# Substitutions in an antibody Fv modelled against a restriction endonuclease

## The starting design

The starting design was an antibody Fv, with a heavy chain (HC) and a light chain (LC), set against a restriction endonuclease from the Terrabacteria group, possibly a single domain of it. All structures and outcomes were computed, with nothing measured in the laboratory. Numbering runs sequentially along each chain.

Target sequence: MLNLHPQNAYQFYRAFILQSSQKKAKIYKTYGFTMQGSVSSKDWEVFAAILLNDRANSMGGADLMHYEVKSAVIGGNFEYQYHRHQGLTKLANDQAVDHIFVARNEAYTQIEVWLVPRVKLQTTFDRWLPELQKNYQTADRQRFRRSVTYSFVKTQGILLLNITAGKLAYAPTSIAPMD

Starting design: VH: DVQLQESGPSLVKPSQTLSLTCSVTGDSITNRDWSWIRKFPGNRLEYMGYVDNDGDTFYNPSLKSRISITRDTSKNQYYLDLNSVTTEDTATYYCANFDLGYWGQGTLVTVSA VL: DIVLTQSPATLSVTPGNSVSLSCRASQSIRYVLHWYQQKSHESPRLLIKYANLLESGIPSRFSGSGSGTDFTLSINSVETEDFGMYFCQQSIRKNQTFGGGTKLEIK

The predicted pose of the binder on its target:
Amino acid sequence: MLNLHPQNAYQFYRAFILQSSQKKAKIYKTYGFTMQGSVSSKDWEVFAAILLNDRANSMGGADLMHYEVKSAVIGGNFEYQYHRHQGLTKLANDQAVDHIFVARNEAYTQIEVWLVPRVKLQTTFDRWLPELQKNYQTADRQRFRRSVTYSFVKTQGILLLNITAGKLAYAPTSIAPMD
Amino acid sequence: DVQLQESGPSLVKPSQTLSLTCSVTGDSITNRDWSWIRKFPGNRLEYMGYVDNDGDTFYNPSLKSRISITRDTSKNQYYLDLNSVTTEDTATYYCANFDLGYWGQGTLVTVSA
Amino acid sequence: DIVLTQSPATLSVTPGNSVSLSCRASQSIRYVLHWYQQKSHESPRLLIKYANLLESGIPSRFSGSGSGTDFTLSINSVETEDFGMYFCQQSIRKNQTFGGGTKLEIK
């Protein structure tokens, strides 16, 4: 059984993601900026840590002690980037944890939080490893980016939380593991 | 071609601070993460810590209260300070990039009264 | 801390013969293990990254294998310049650690 703390996560979301985004939206538009990137990856990491009662990973590797956290717009792709010098270490660490995928709309009023167990990602990472190794062998291939699609996450994942119109719509306090 | 060179005293008295400089040529130190490693008598290697691209640091927990790694981007140098040394800190000290693919030549520091 | 145990401590070999050096990790480090050579009065030299990736400029007689906790460095047809110390190192954690080393010496 996976224990969840949706009310605590919702309090953080409301104060630091929703209200912050609403305060920013008018001024960003006035000066010609989109809201893309206005919520930091750290805010999503903290949000996920609160929901899952996890902690930042002080030992290096994944974002949290037990999870990697990715965010994207609903229907979009979740991007993984593996740098030239430490990418293989990051890929090894990504294989050792389950992954949390936060999908949201542009206004941050609709949020989906998905869990994909690492076993469901193993085939993906097995495919990426030789591609990443080969990428270091050519001088012209310094950037390595790969994606996990939204449809893969919906098909292989477990929904942990849903926020609609800025309110909790699906907020279980426990989930049975998919396996 | 990246080259690293350690400099500093070869003899330090107990309770003093060991201070070493790593001079880097062939790249800007702001483009990479940089490490300090030491080798004790008897061939035991110890990873001491690093300073990253943003100036943030990691220190080996066994040294955390005594170690400081800093950098000066205008001189293209980074530094090791190890406080309150004892004879147990006698070692050859190396600077290296984070991936440990480029090493300085090493400098022996003896801690003795 | 992740402990790396290297064996044997000393390996005597006649040039032209092949050898294998062992590194065992106290917990899984997947493939994040690196091999270094250190000759007398020289700095360590990176040979193999990530268990099996040969560093540029290293002779092809060197190879690495293994994953998880058990790793091997192989030297096919040892040459006189290969004698010295060999270290394994893990970097899967920020607190990186080295093995105790294997001395490769002439028989």

The LC made most of the contacts. LC R30, Y31, V32, Y50 and I92 lay along a helical stretch of the target that included L88, T89, A92, N93 and Q95. LC Y31 and L53 reached target L129 and Q133, respectively, while LC R93 and K94 met the target loop around M59. HC F98 and D99 sat against a target loop at H85 and Q86. Each variant was built on and compared with the best design so far, called the template.

## The LC loops across the target surface

Binding-wise, the variant combining LC R30L and LC K94W was predicted to be severely impaired. In the template, LC R30 in CDR-L1 had packed against target A92 and Q95 and hydrogen-bonded to Q95. LC K94 in CDR-L3 had rested on target M59 and G60, with a main-chain hydrogen bond to M59. The variant could not be placed reliably. Leucine lacks arginine's polar tip, and tryptophan may have been too bulky for the loop, but their effects could not be separated.

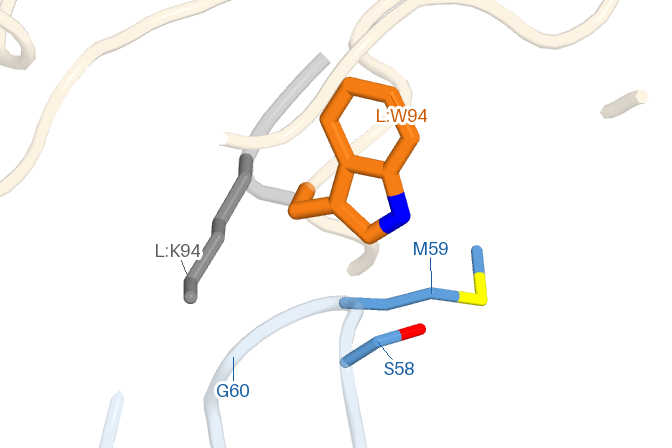
LC K94W beside target S58, M59 and G60, with the old side chain in gray, the new one in orange and target residues in blue. Each close-up shows one of several predicted models, with close polar atoms joined by dashes; the text follows the consensus of the predictions, so the two can differ.

As a result of LC S91K, much of the predicted affinity was lost. The serine, in CDR-L3, had only grazed target T89, yet the lysine variant had no dependable binding geometry. One inference was that this position offered little room for a long, charged side chain.

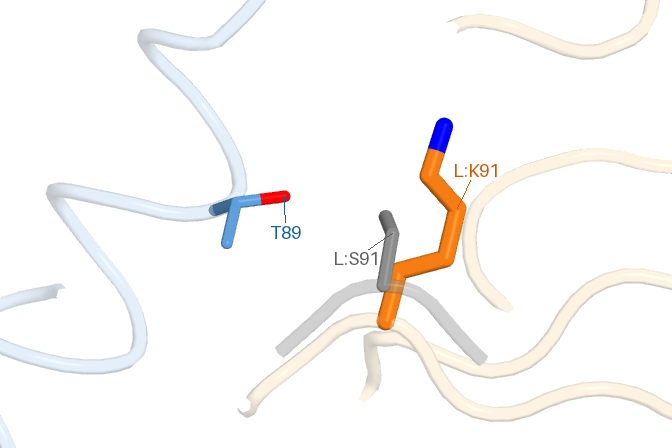
LC S91K near target T89.

With LC L53I, engagement with the target was expected to be impaired. The CDR-L2 leucine had packed against target Q133, whereas isoleucine only brushed Q133 and L88. The two side chains are equal in size, but isoleucine branches closer to the backbone, which may have drawn its bulk away from Q133.

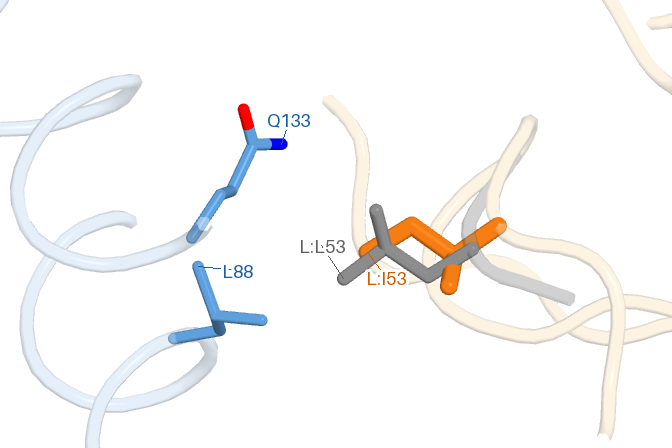
LC L53I with target L88 and Q133.

The complex bearing LC Y31D was predicted to be far looser than that of the template. This CDR-L1 tyrosine had packed against target L88, A92 and L129 and hydrogen-bonded to the backbone of L88 and A92. With aspartate, no credible arrangement emerged. A short, charged side chain probably could neither cover this nonpolar patch nor reach the same backbone atoms.

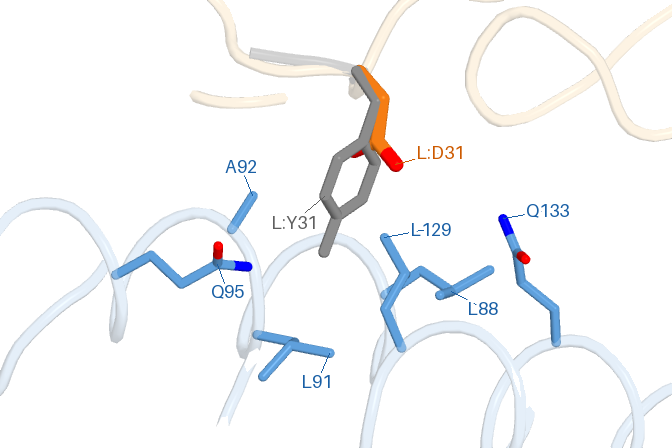
LC Y31D overlaid on the template's pose, with target L88, L91, A92, Q95, L129 and Q133.

## CDR-L3 and CDR-L1 at the helix and the M59 loop

For the LC I92P variant, the computed affinity declined sharply. The main chain of LC I92 had formed a hydrogen bond with target N93, and the variant's position on the target was uncertain. Proline has no amide hydrogen and restricts backbone angles, so it may have disrupted that bond or reshaped CDR-L3.

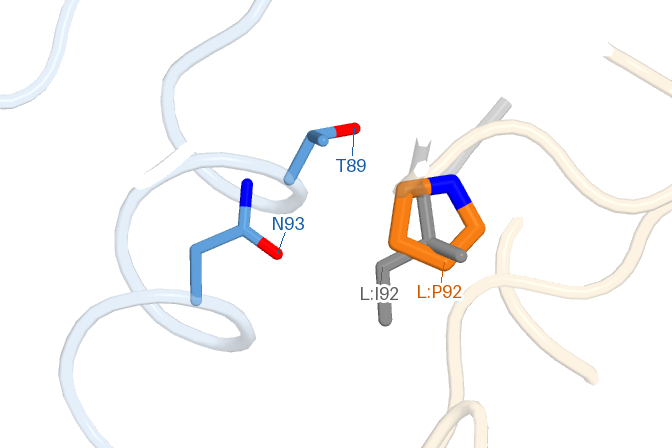
LC I92P near target T89 and N93.

In predicted binding, the LC K94Q variant was greatly impaired. The lysine's packing on target M59 and G60 and its main-chain bond to M59 gave way to an ill-defined complex. Glutamine could in principle make the same backbone bond, which suggested that lysine's length or positive charge mattered. LC K94W would also have removed that charge.

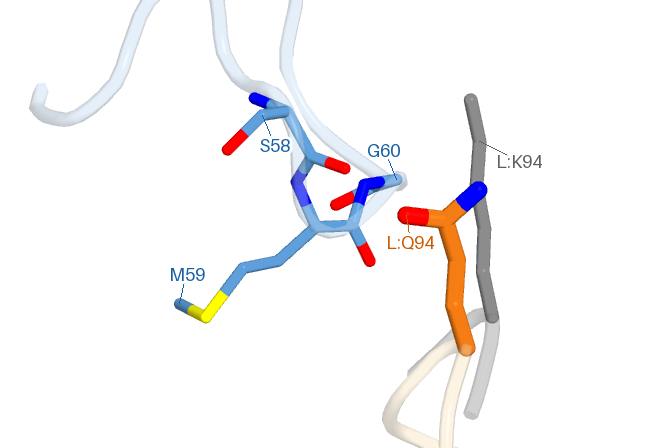
LC K94Q beside target S58, M59 and G60.

Introducing LC Y31H and LC I92L together brought a large loss of predicted affinity. The original residues had engaged target L88, A92 and L129 through the tyrosine and target N93 through the isoleucine backbone, but the variant did not dock convincingly. Histidine is shorter and more polar than tyrosine, while leucine keeps a normal backbone. That made LC Y31H the likelier cause, although neither substitution was tested alone.

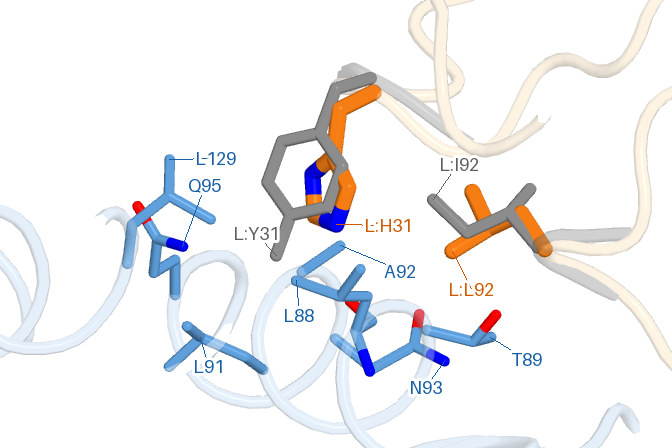
LC Y31H and LC I92L overlaid on the template's pose, with target L88, T89, A92, N93 and L129.

When the binder took on LC S91N, its modelled engagement was heavily impaired. The serine's marginal contact with target T89 did little to explain why no reliable placement remained. Asparagine is uncharged, so this result and LC S91K together pointed to crowding or altered loop shape more than to charge.

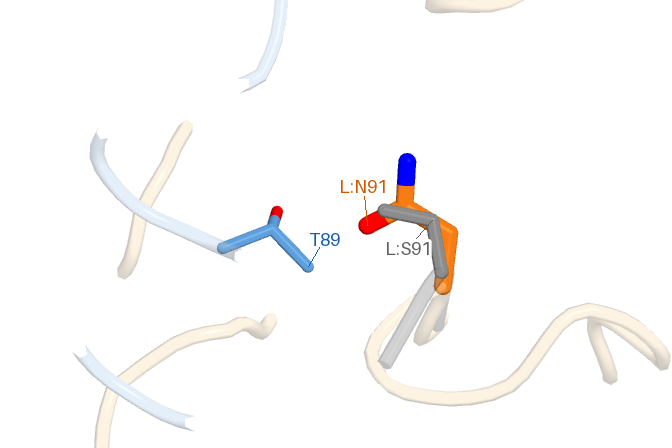
LC S91N near target T89.

## Positions around target H85, L88 and M59

The complex carrying HC R32G and LC Y50N was likely far looser than the template's, according to the prediction. HC R32 in CDR-H1 had made only glancing contact with target H85. LC Y50 in CDR-L2 had packed against target L88 and T89 and hydrogen-bonded to T89. The variant had no well-defined binding mode. Losing the tyrosine ring was a plausible cause, but glycine could also have loosened CDR-H1.

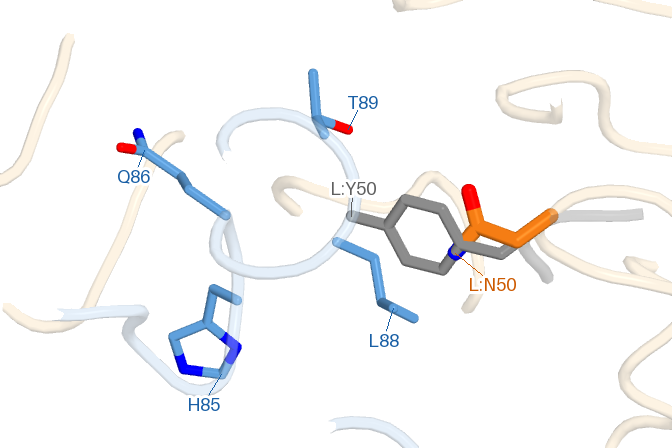
LC Y50N with target H85, Q86, L88 and T89.

For LC Y31P, the predicted affinity fell steeply. Proline offered neither the aromatic surface that had covered target L88, A92 and L129 nor a hydroxyl for the target backbone, and the complex could not be modelled with confidence. Nonpolar character alone apparently did not suffice, though proline may also have distorted CDR-L1.

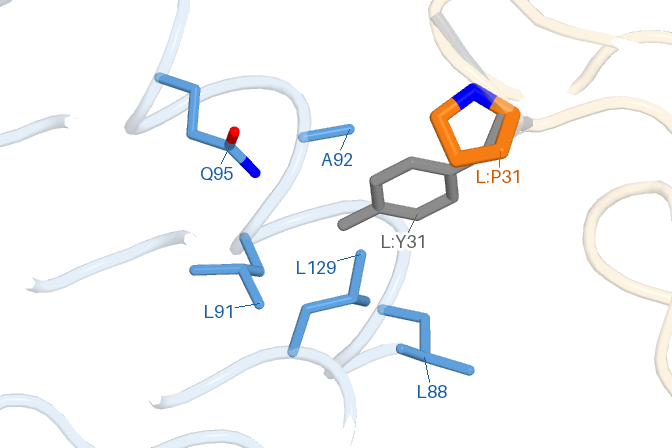
LC Y31P overlaid on the template's pose, with target L88, L91, A92, Q95 and L129.

In terms of binding, the LC R93D variant was predicted to be improved. Both arginine and aspartate packed against target M59 from CDR-L3, so the contacts did not account for the difference. Reversing the charge next to LC K94 might have eased local repulsion or steadied the loop. The three-dimensional basis remained unclear, and this variant became the template.

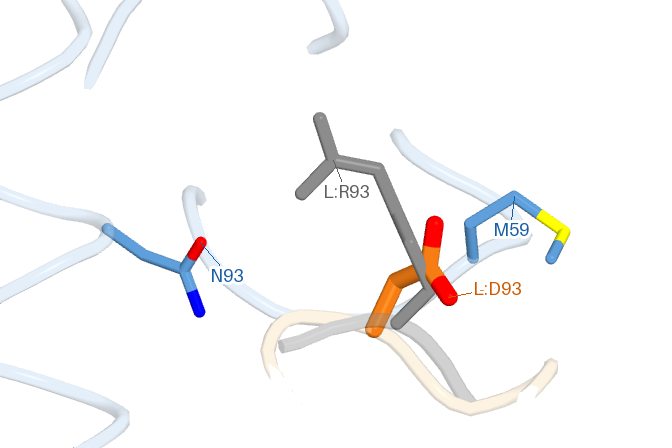
LC R93D with target M59 and N93.

With LC Y31E added to the new template, predicted affinity was largely lost. The tyrosine's packing and hydrogen bonds around target L88 and A92 were replaced by no trustworthy pose. Glutamate reaches farther than aspartate but would still bring a charge to a nonpolar patch. Alongside the earlier variants, this suggested a need for tyrosine's combination of ring, reach and hydroxyl.

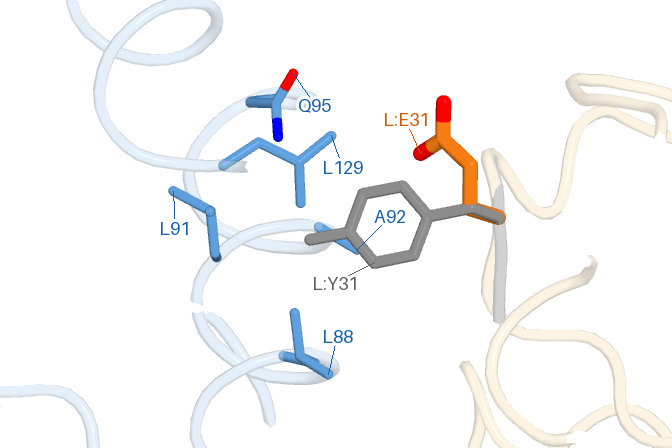
LC Y31E overlaid on the template's pose, with target L88, L91, A92, Q95 and L129.

## CDR-H3 and the LC along target Q86 to A96

When the binder took on HC F98V and LC S91P, its engagement was predicted to be impaired. The CDR-H3 phenylalanine had packed against target Q86, whereas valine kept no consistent target contact. LC P91 grazed target T89 much as serine had. HC D99 gained packing on target Q86, and HC L100 on target H85, evidently without making up the deficit. The missing ring may have contributed, but proline's share was unknown. The milder decline than with lysine or asparagine at LC position 91 was consistent with a preference for compact residues there.

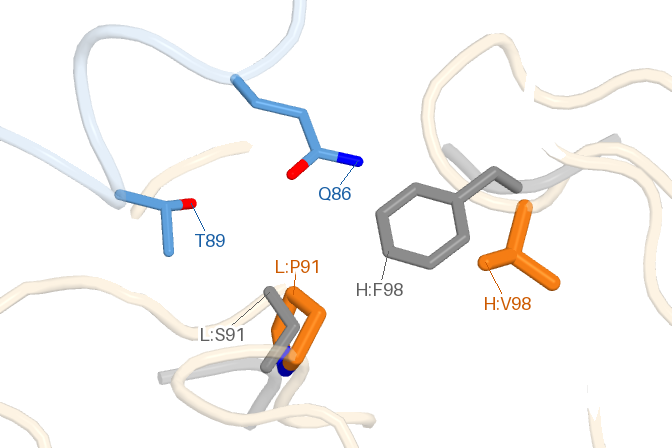
HC F98V and LC S91P with target Q86 and T89.

The complex bearing LC R30I and LC I92F was predicted to be tighter than that of the template. LC I30 kept the packing on target A92 but gave up arginine's packing and hydrogen bond with target Q95. LC F92 retained the backbone bond to target N93 and added packing against A92, N93 and A96. The small alanine side chains probably left room for a ring to lie along the helix. This added surface was a plausible source of the gain, although neither substitution was isolated. Both were carried forward.

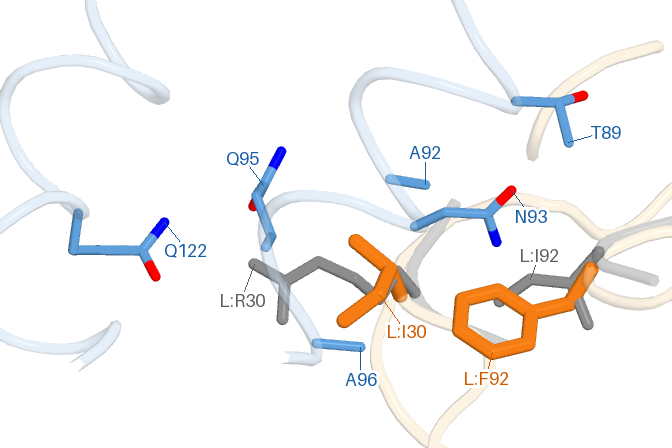
LC I92F and LC R30I with target T89, A92, N93, Q95 and A96.

## The resulting design

The best design carried LC R30I, LC I92F and LC R93D, and was predicted to bind far better than the starting design.

Final design: VH: DVQLQESGPSLVKPSQTLSLTCSVTGDSITNRDWSWIRKFPGNRLEYMGYVDNDGDTFYNPSLKSRISITRDTSKNQYYLDLNSVTTEDTATYYCANFDLGYWGQGTLVTVSA VL: DIVLTQSPATLSVTPGNSVSLSCRASQSIIYVLHWYQQKSHESPRLLIKYANLLESGIPSRFSGSGSGTDFTLSINSVETEDFGMYFCQQSFDKNQTFGGGTKLEIK

Its interface was modelled with moderate confidence. LC Y31, V32, Y50 and K94 and HC F98 kept their original contacts, and HC F58 in CDR-H2 now packed against target M59. HC D99, LC L53 and LC D93 were no longer among the main contacts.

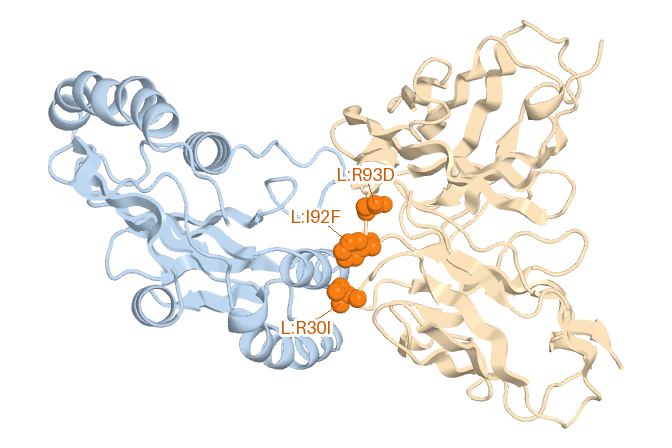
The whole final complex, with the target in pale blue, the binder in pale orange and side chains that differ from the start as orange spheres.

## What the target wanted from a binder

The predictions favored aromatic coverage of the target helix from L88 to A96. The clearest preference was for tyrosine at LC position 31, combining packing on target L88, A92 and L129 with hydrogen bonds to the target backbone. LC Y50 against target L88 and T89, LC F92 against target A92, N93 and A96, and HC F98 against target Q86 also appeared useful, though that evidence came from paired substitutions. At LC position 30, nonpolar packing on target A92 sufficed in the presence of LC F92, and the hydrogen bond to target Q95 was dispensable.

At the target's M59 loop, the predictions favored lysine at LC position 94, with its main-chain bond, and aspartate over arginine at LC position 93. They also favored a small serine at LC position 91 and leucine over isoleucine at LC position 53. They argued against acidic residues or proline at LC position 31, lysine or asparagine at LC position 91, proline at LC position 92 and glutamine at LC position 94.